Mutating a minibinder against homoserine dehydrogenase

The target is homoserine dehydrogenase from Pseudomonadota.

Target sequence: MEQQNIAIIGLGRVGAVFLERLLQLDKHGINIVCVAELKETSGRLLAQDNEVKIVDLAEMITISNEIEIIFDFTGDDKTRKTLRDKLALVNNHYTIVAPENIAKIIWAVMGNQIPFPDFHNEKGY

Starting binder sequence: SAEEERIRGLSPEEKAAFREEARKEMREKIREFQKKADYLEKRGLEGEDLEKVFKEAIELARVQDEMEKLFDRHQDAAQ

The two are predicted to dock like this:
Amino acid sequence: MEQQNIAIIGLGRVGAVFLERLLQLDKHGINIVCVAELKETSGRLLAQDNEVKIVDLAEMITISNEIEIIFDFTGDDKTRKTLRDKLALVNNHYTIVAPENIAKIIWAVMGNQIPFPDFHNEKGY
Amino acid sequence: SAEEERIRGLSPEEKAAFREEARKEMREKIREFQKKADYLEKRGLEGEDLEKVFKEAIELARVQDEMEKLFDRHQDAAQ
Repeated sequence: MEQQNIAIIGLGRVGAVFLERLLQLDKHGINIVCVAELKETSGRLLAQDNEVKIVDLAEMITISNEIEIIFDFTGDDKTRKTLRDKLALVNNHYTIVAPENIAKIIWAVMGNQIPFPDFHNEKGY
Repeated sequence: SAEEERIRGLSPEEKAAFREEARKEMREKIREFQKKADYLEKRGLEGEDLEKVFKEAIELARVQDEMEKLFDRHQDAAQ
């Protein structure tokens, strides 16, 4: 399986679980390039403790050519639109912006035995 | 494209309704794929098909993202 370079935005309840399981499962096909979280959540602490690069959104866009998928766990349609607009401004037509329901599919396909938590808004997608 | 030309000719209200219909259809595709993924996960995916299903999931993610970008290009701020 080819290496998948990902980023994560939002390390609240859902995003923290996603990050935790990726780190616990020792998946060799997934590379976490960076994560973004503004608040001192447990998910942000987890990223720090595991030496996962923490960036703001501007820095994430700057390095976005290294990122195949950005998973948005904020549940905010406006955040995803902002990301798509900023990616377009830097001529990045490569990076996928994925909502929580797509992240749930990826979770299942990676063979996780633990149910993915309920997420913010399925209707937004 | 033919779809872009159709969208360009719509009123703001029609564009919003079309986007919501497209999102509804995408949610159903995602839901159906989730059922497939859950089923295959329980069976152990039979090994050899894991890479194929993963690539399909990535392609679904790309299709969803392209749909949103298409509507973003043609969607003005709500009046």

All structures and binding changes here are computed, and none has been confirmed by measurement.

What happens when the binder takes F54H and D65H together? F54 rests against target M1, Q4, I106 and V109, while D65 touches target I96 and V97 and hydrogen-bonds to the V97 backbone. Prediction: a large loss against the starting design, our incumbent. The variant finds no reliable placement, and the blame cannot be divided between the mutations.

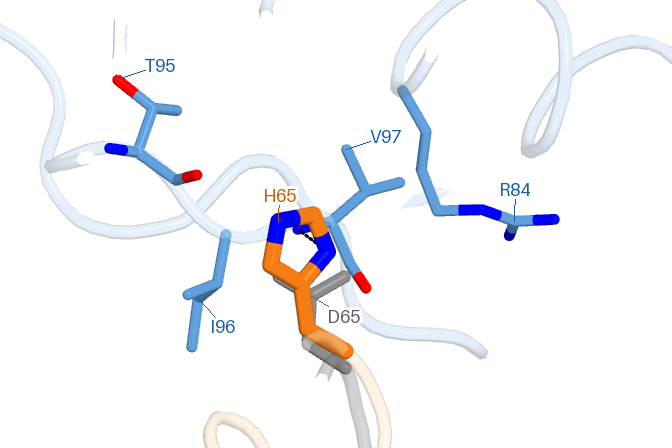
D65H near target R84, I96 and V97, with the old side chain gray, the new one orange and target residues blue. In every panel, a dashed line is a polar contact in that particular model; some don't hold up in repeat predictions, and the text doesn't count them.

What does F54H do alone, replacing the ring beside target M1, Q4, I106 and V109? Prediction: the variant binds worse. Histidine keeps Q4 and V109 but loses M1 and I106, and binder R23 loses its salt bridge to target D77. In this setting, the smaller, more polar ring probably covers the hydrophobic patch less well.

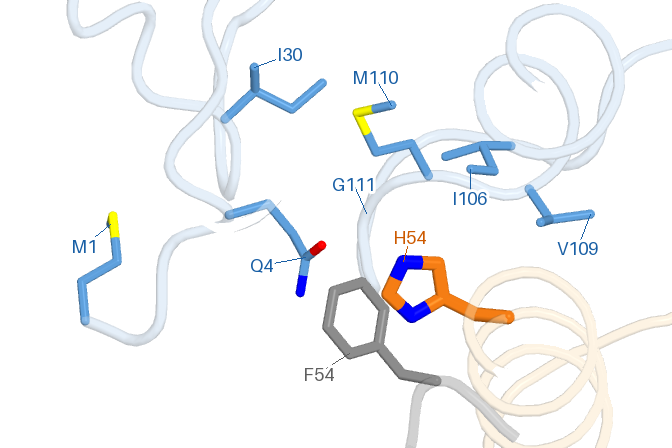
F54H with target M1, Q4, I106 and V109.

How about F54Q, Q64M and D65I? Besides changing the residues at target V109 and V97, this replaces a glutamine lying against target P99 and Y125. Prediction: the variant underperforms badly in silico. No dependable complex emerges, though losing both an aromatic ring and a backbone hydrogen bond may contribute.

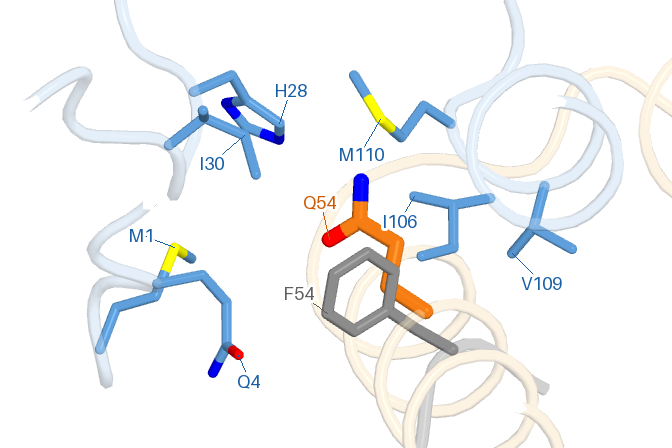
F54Q with target Q4, I106 and V109.

What follows from F33L, F54Y and A61Q? Binder F33 touches target I105, F54 meets the patch around target V109, and A61 sits against target I102. Prediction: a large loss, with no trustworthy pose. Adding polar groups at hydrophobic contacts could be costly, but no mutation is isolated.

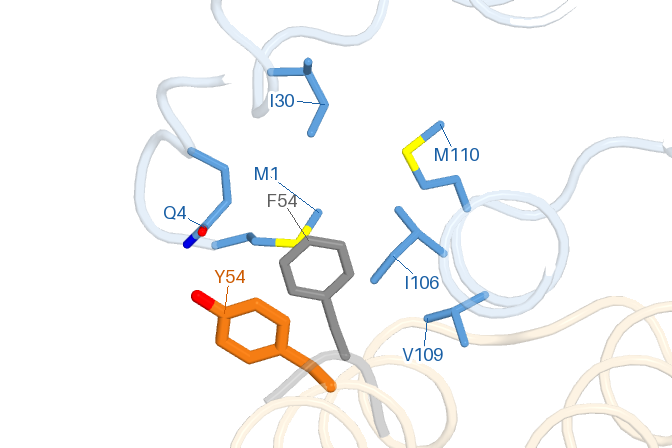
F54Y near target Q4, I106 and V109, with the variant overlaid on the earlier design's pose.

Where do R27E and L60V lead? Binder R27 lies along target K123 and Y125, and L60 only grazes target I102 and I105. Prediction: the variant binds worse. The binder shifts, V60 meets I102, and E27 has no lasting partner. Losing the long arginine's contacts may matter, although the shift obscures the cause.

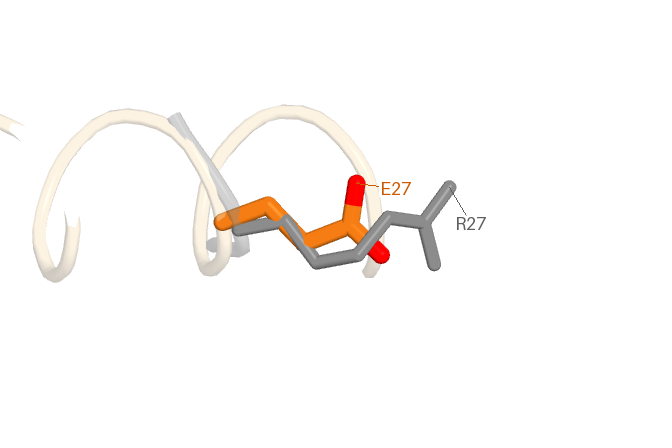
R27E, with the old binder overlaid on the new pose and no target residue close enough to draw.

What of E41V with I58V? Binder E41 touches target G111 and hydrogen-bonds to the backbone of target N112, while I58 brushes target Q4, I69, I96 and I106. Prediction: a gain, and both mutations enter the incumbent. V41 keeps G111, V58 settles against I69, and binder R62 gains a hydrogen bond to the target Y94 backbone. Smaller side chains may let the helices seat better, though neither earns the credit alone.

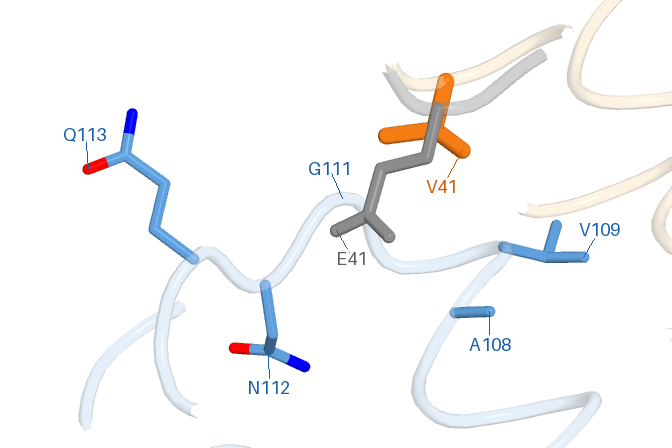
E41V with target A108, V109, G111 and N112.

How does F54H fare in this background, with the phenylalanine still against target M1, Q4, I106 and V109? Prediction: it outperforms the incumbent in silico and is kept. H54 now hydrogen-bonds to Q4 while touching target I30 and V109, and binder Q64 and E68 gain hydrogen bonds to the target V97 backbone and Y125, respectively. The same mutation was a predicted loss earlier, so the valines plausibly let histidine reach a polar partner.

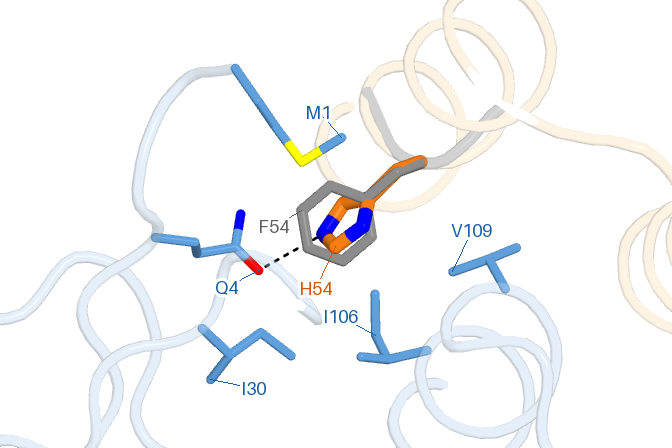
F54H with target Q4, I30 and V109.

What does D65M do, replacing the aspartate that touches target I96 and hydrogen-bonds to the V97 backbone? Prediction: a loss. Methionine reaches target R84, I96 and V97, but the hydrogen bond is gone. Extra nonpolar contact apparently cannot replace a small polar group here.

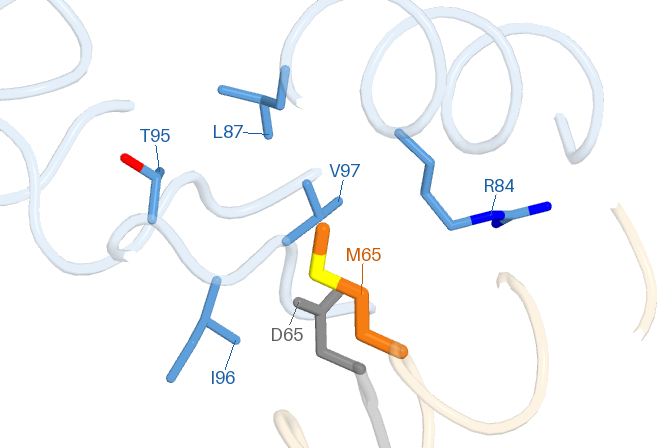
D65M with target R84, I96 and V97.

Now take I30M and G44A. Binder I30 nestles against target N101, I102 and I105, and G44 has no steady partner. What results? Prediction: essentially no change, so the incumbent stays. The binder shifts, bringing M30 to target K123 and Y125 and A44 to target A108 and V109, while binder R23 loses its salt bridge to target D77. Gains and losses may cancel.

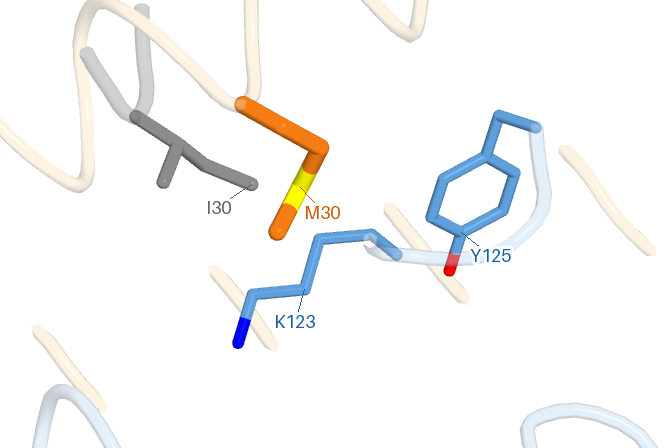
I30M with target K123 and Y125, the old binder overlaid on the new pose.

What if G44A comes with K35A and D65H? Neither binder K35 nor G44 holds a steady contact, whereas D65 meets target I96 and the V97 backbone. Prediction: the variant binds far worse and has no credible placement. D65H is the natural suspect, since it alone removes an established contact, but it is not tested by itself.

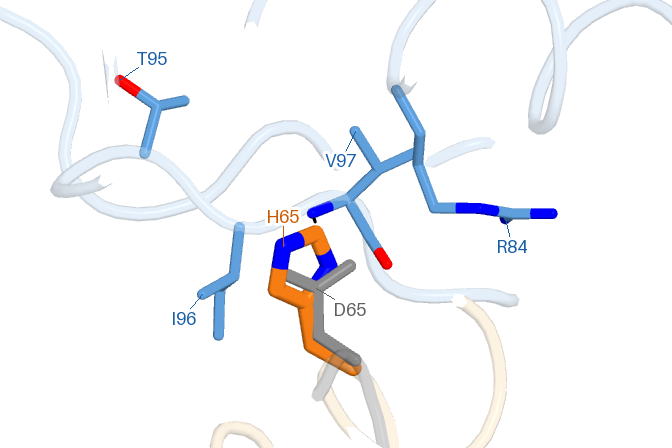
D65H with target R84, I96 and V97.

What comes of V41E and D72L? Binder V41 now skims target A108, V109 and G111. Binder D72 touches target K81 and forms a salt bridge with target R84, close to the like-charged target D85. Prediction: a large loss, without a reliable pose. Removing the salt bridge may hurt, as may returning a charge to a largely nonpolar spot.

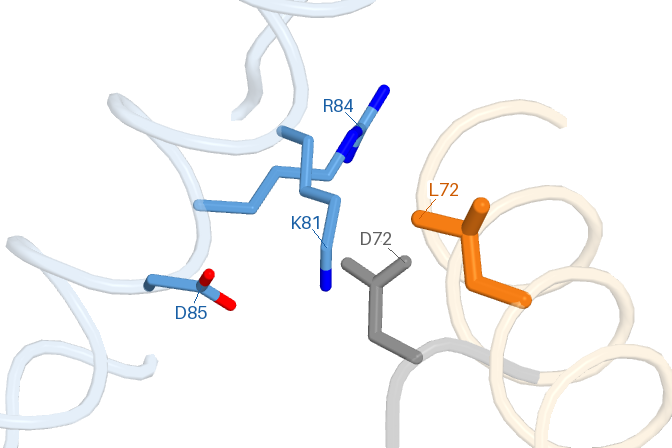
D72L with target K81, R84 and D85.

How do R19P and D65Y compare with the incumbent? Binder R19 sits near the like charge of target R84, and D65 hydrogen-bonds to the target V97 backbone. Prediction: the variant underperforms in silico. P19 makes no lasting contact, and Y65 leans on target R84, I96 and V97 without that hydrogen bond. This echoes D65M, though proline may also disturb its helix.

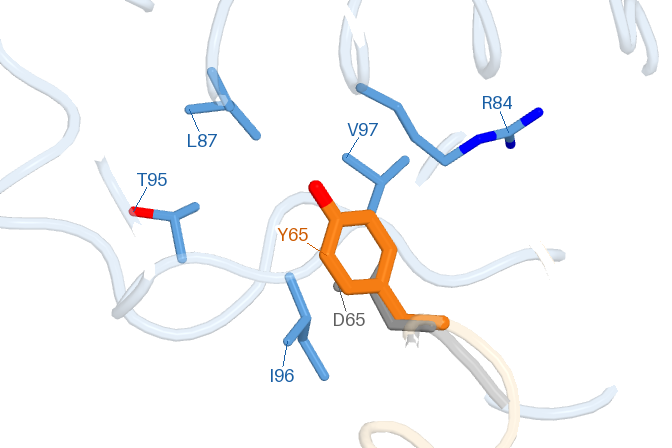
D65Y with target R84, I96 and V97.

What about E20D, R23K and A61L? Binder E20 grazes target K123, R23 pairs with target D77 and touches target Y125, and A61 meets target I102. Prediction: a loss. D20 has no steady partner and K23 keeps only Y125, while L61 reaches into target I69, F71, I96, I102, I105 and I106. The lost salt bridge or crowding by leucine might outweigh the wider contact.

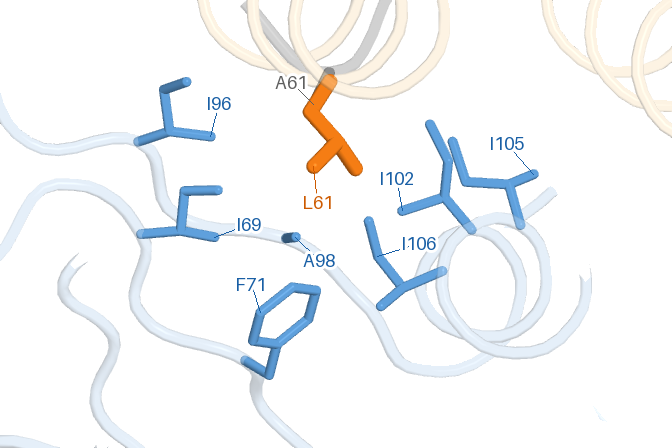
A61L among target I69, F71, I96, I102, I105 and I106.

What is the effect of I30Q with D72E? Binder I30 lies against target N101, I102 and I105, and D72 meets target K81 and R84. Prediction: the variant binds much worse. Q30 hydrogen-bonds to N101 and keeps I105 but loses I102, while E72 preserves the R84 salt bridge. Weaker hydrophobic packing may contribute, but the contacts do not explain so large a drop.

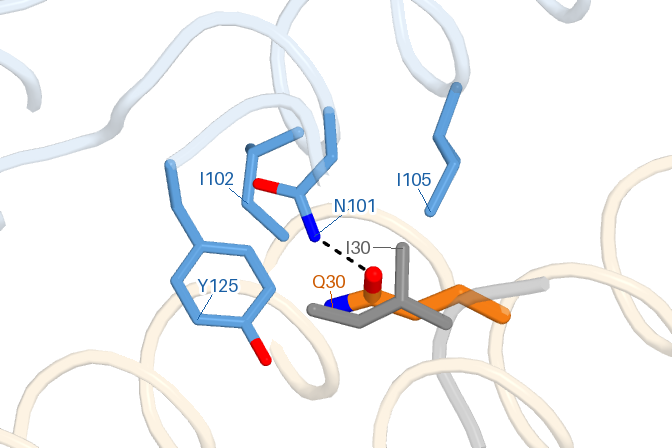
I30Q with target N101, I102 and I105.

Can G44A, L45E and L70G matter, when none of these binder residues steadily touches the target? Prediction: a gain, and all three join the incumbent. The binder shifts so that A44 meets target A108 and V109, and binder A37 and L40 meet target I105. E45 merely brushes A108, and G70 stays out of contact. Alanine plausibly steadies the helix and adds a small hydrophobic contact, but its earlier appearances brought no predicted gain, so the credit belongs to the set.

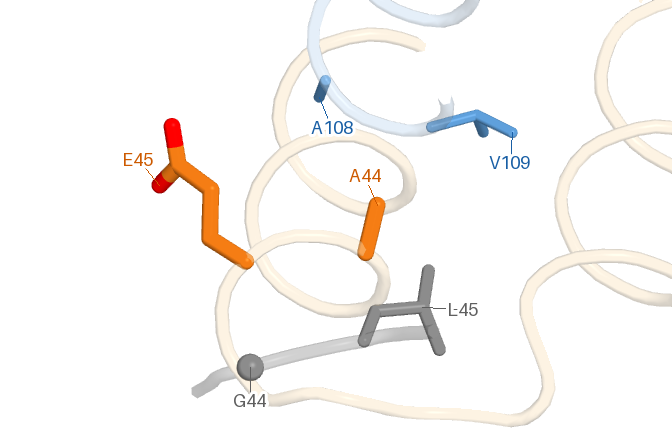
G44A and L45E with target A108 and V109, the old binder overlaid on the new pose.

What does D65K do, now that the aspartate touches target I96 and forms a salt bridge with target R84? Prediction: a large loss, and no convincing complex forms. Lysine probably turns attraction to R84 into repulsion.

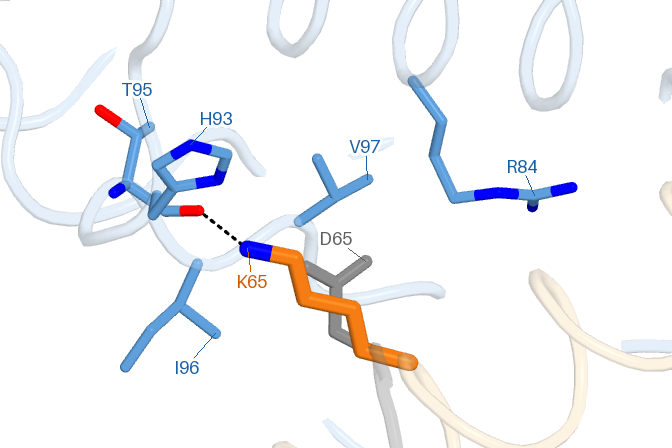
D65K with target R84, I96 and V97.

And M26F, A37V and V58A? Binder M26 grazes target Y125, A37 sits against target N101 and I105, and V58 lightly contacts target Q4, I69 and I96. Prediction: the variant underperforms by a wide margin in silico. V37 keeps its partners, but F26 and A58 have no steady ones, and binder A44 and L60 lose target V109 and I102, respectively. The bulkier valine might wedge the helix away, though the mutations cannot be separated.

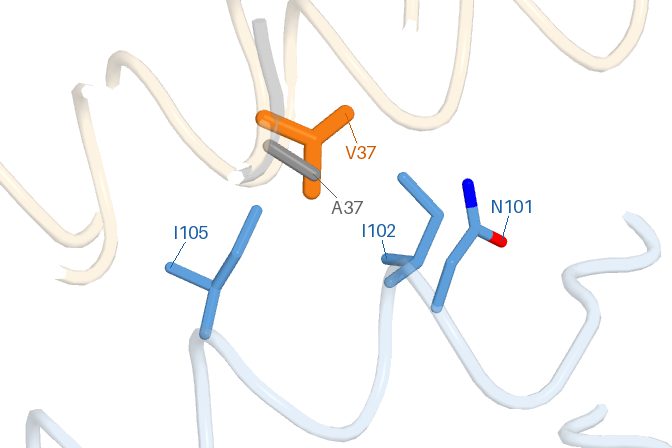
A37V with target N101, I102 and I105.

The best design overall carries E41V, G44A, L45E, F54H, I58V and L70G. It is predicted to bind far better than the start, with a confidently modelled interface.

Final binder sequence: SAEEERIRGLSPEEKAAFREEARKEMREKIREFQKKADYLVKRAEEGEDLEKVHKEAVELARVQDEMEKGFDRHQDAAQ

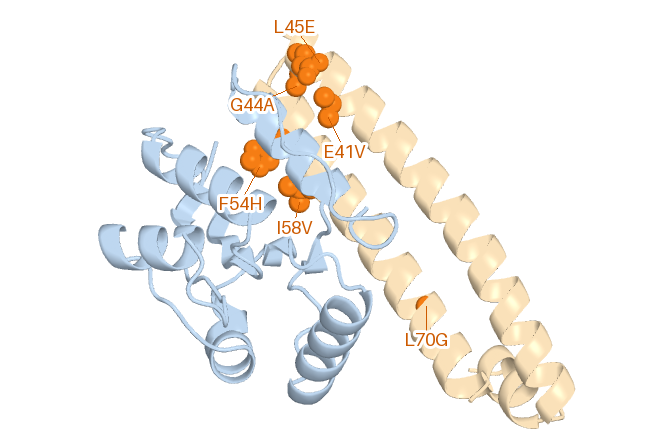
The final complex, with the target pale blue, the binder pale orange and side chains that differ from the start as orange spheres.

The predictions favor a binder that covers the target's helical stripe of I102, I105, A108 and V109 with small or aliphatic side chains, here A37, L40, V41, A44, L50, V53, A57, L60 and A61. At the edges they favor matched polar groups: binder D38 for target K104, Q64 for target N101, and H54 for target Q4, the last only where the surrounding fit permits its hydrogen bond. The target's basic R80, K81 and R84 are met by binder D65, E68, D72 and D76, and the clearest preference is for keeping aspartate at 65.

They disfavor a positive or bulky residue at binder position 65. With less certainty, since these mutations came in groups, they also disfavor enlarging A37 or A61, putting glutamine at 30, restoring glutamate at 41 and removing the charge at 72.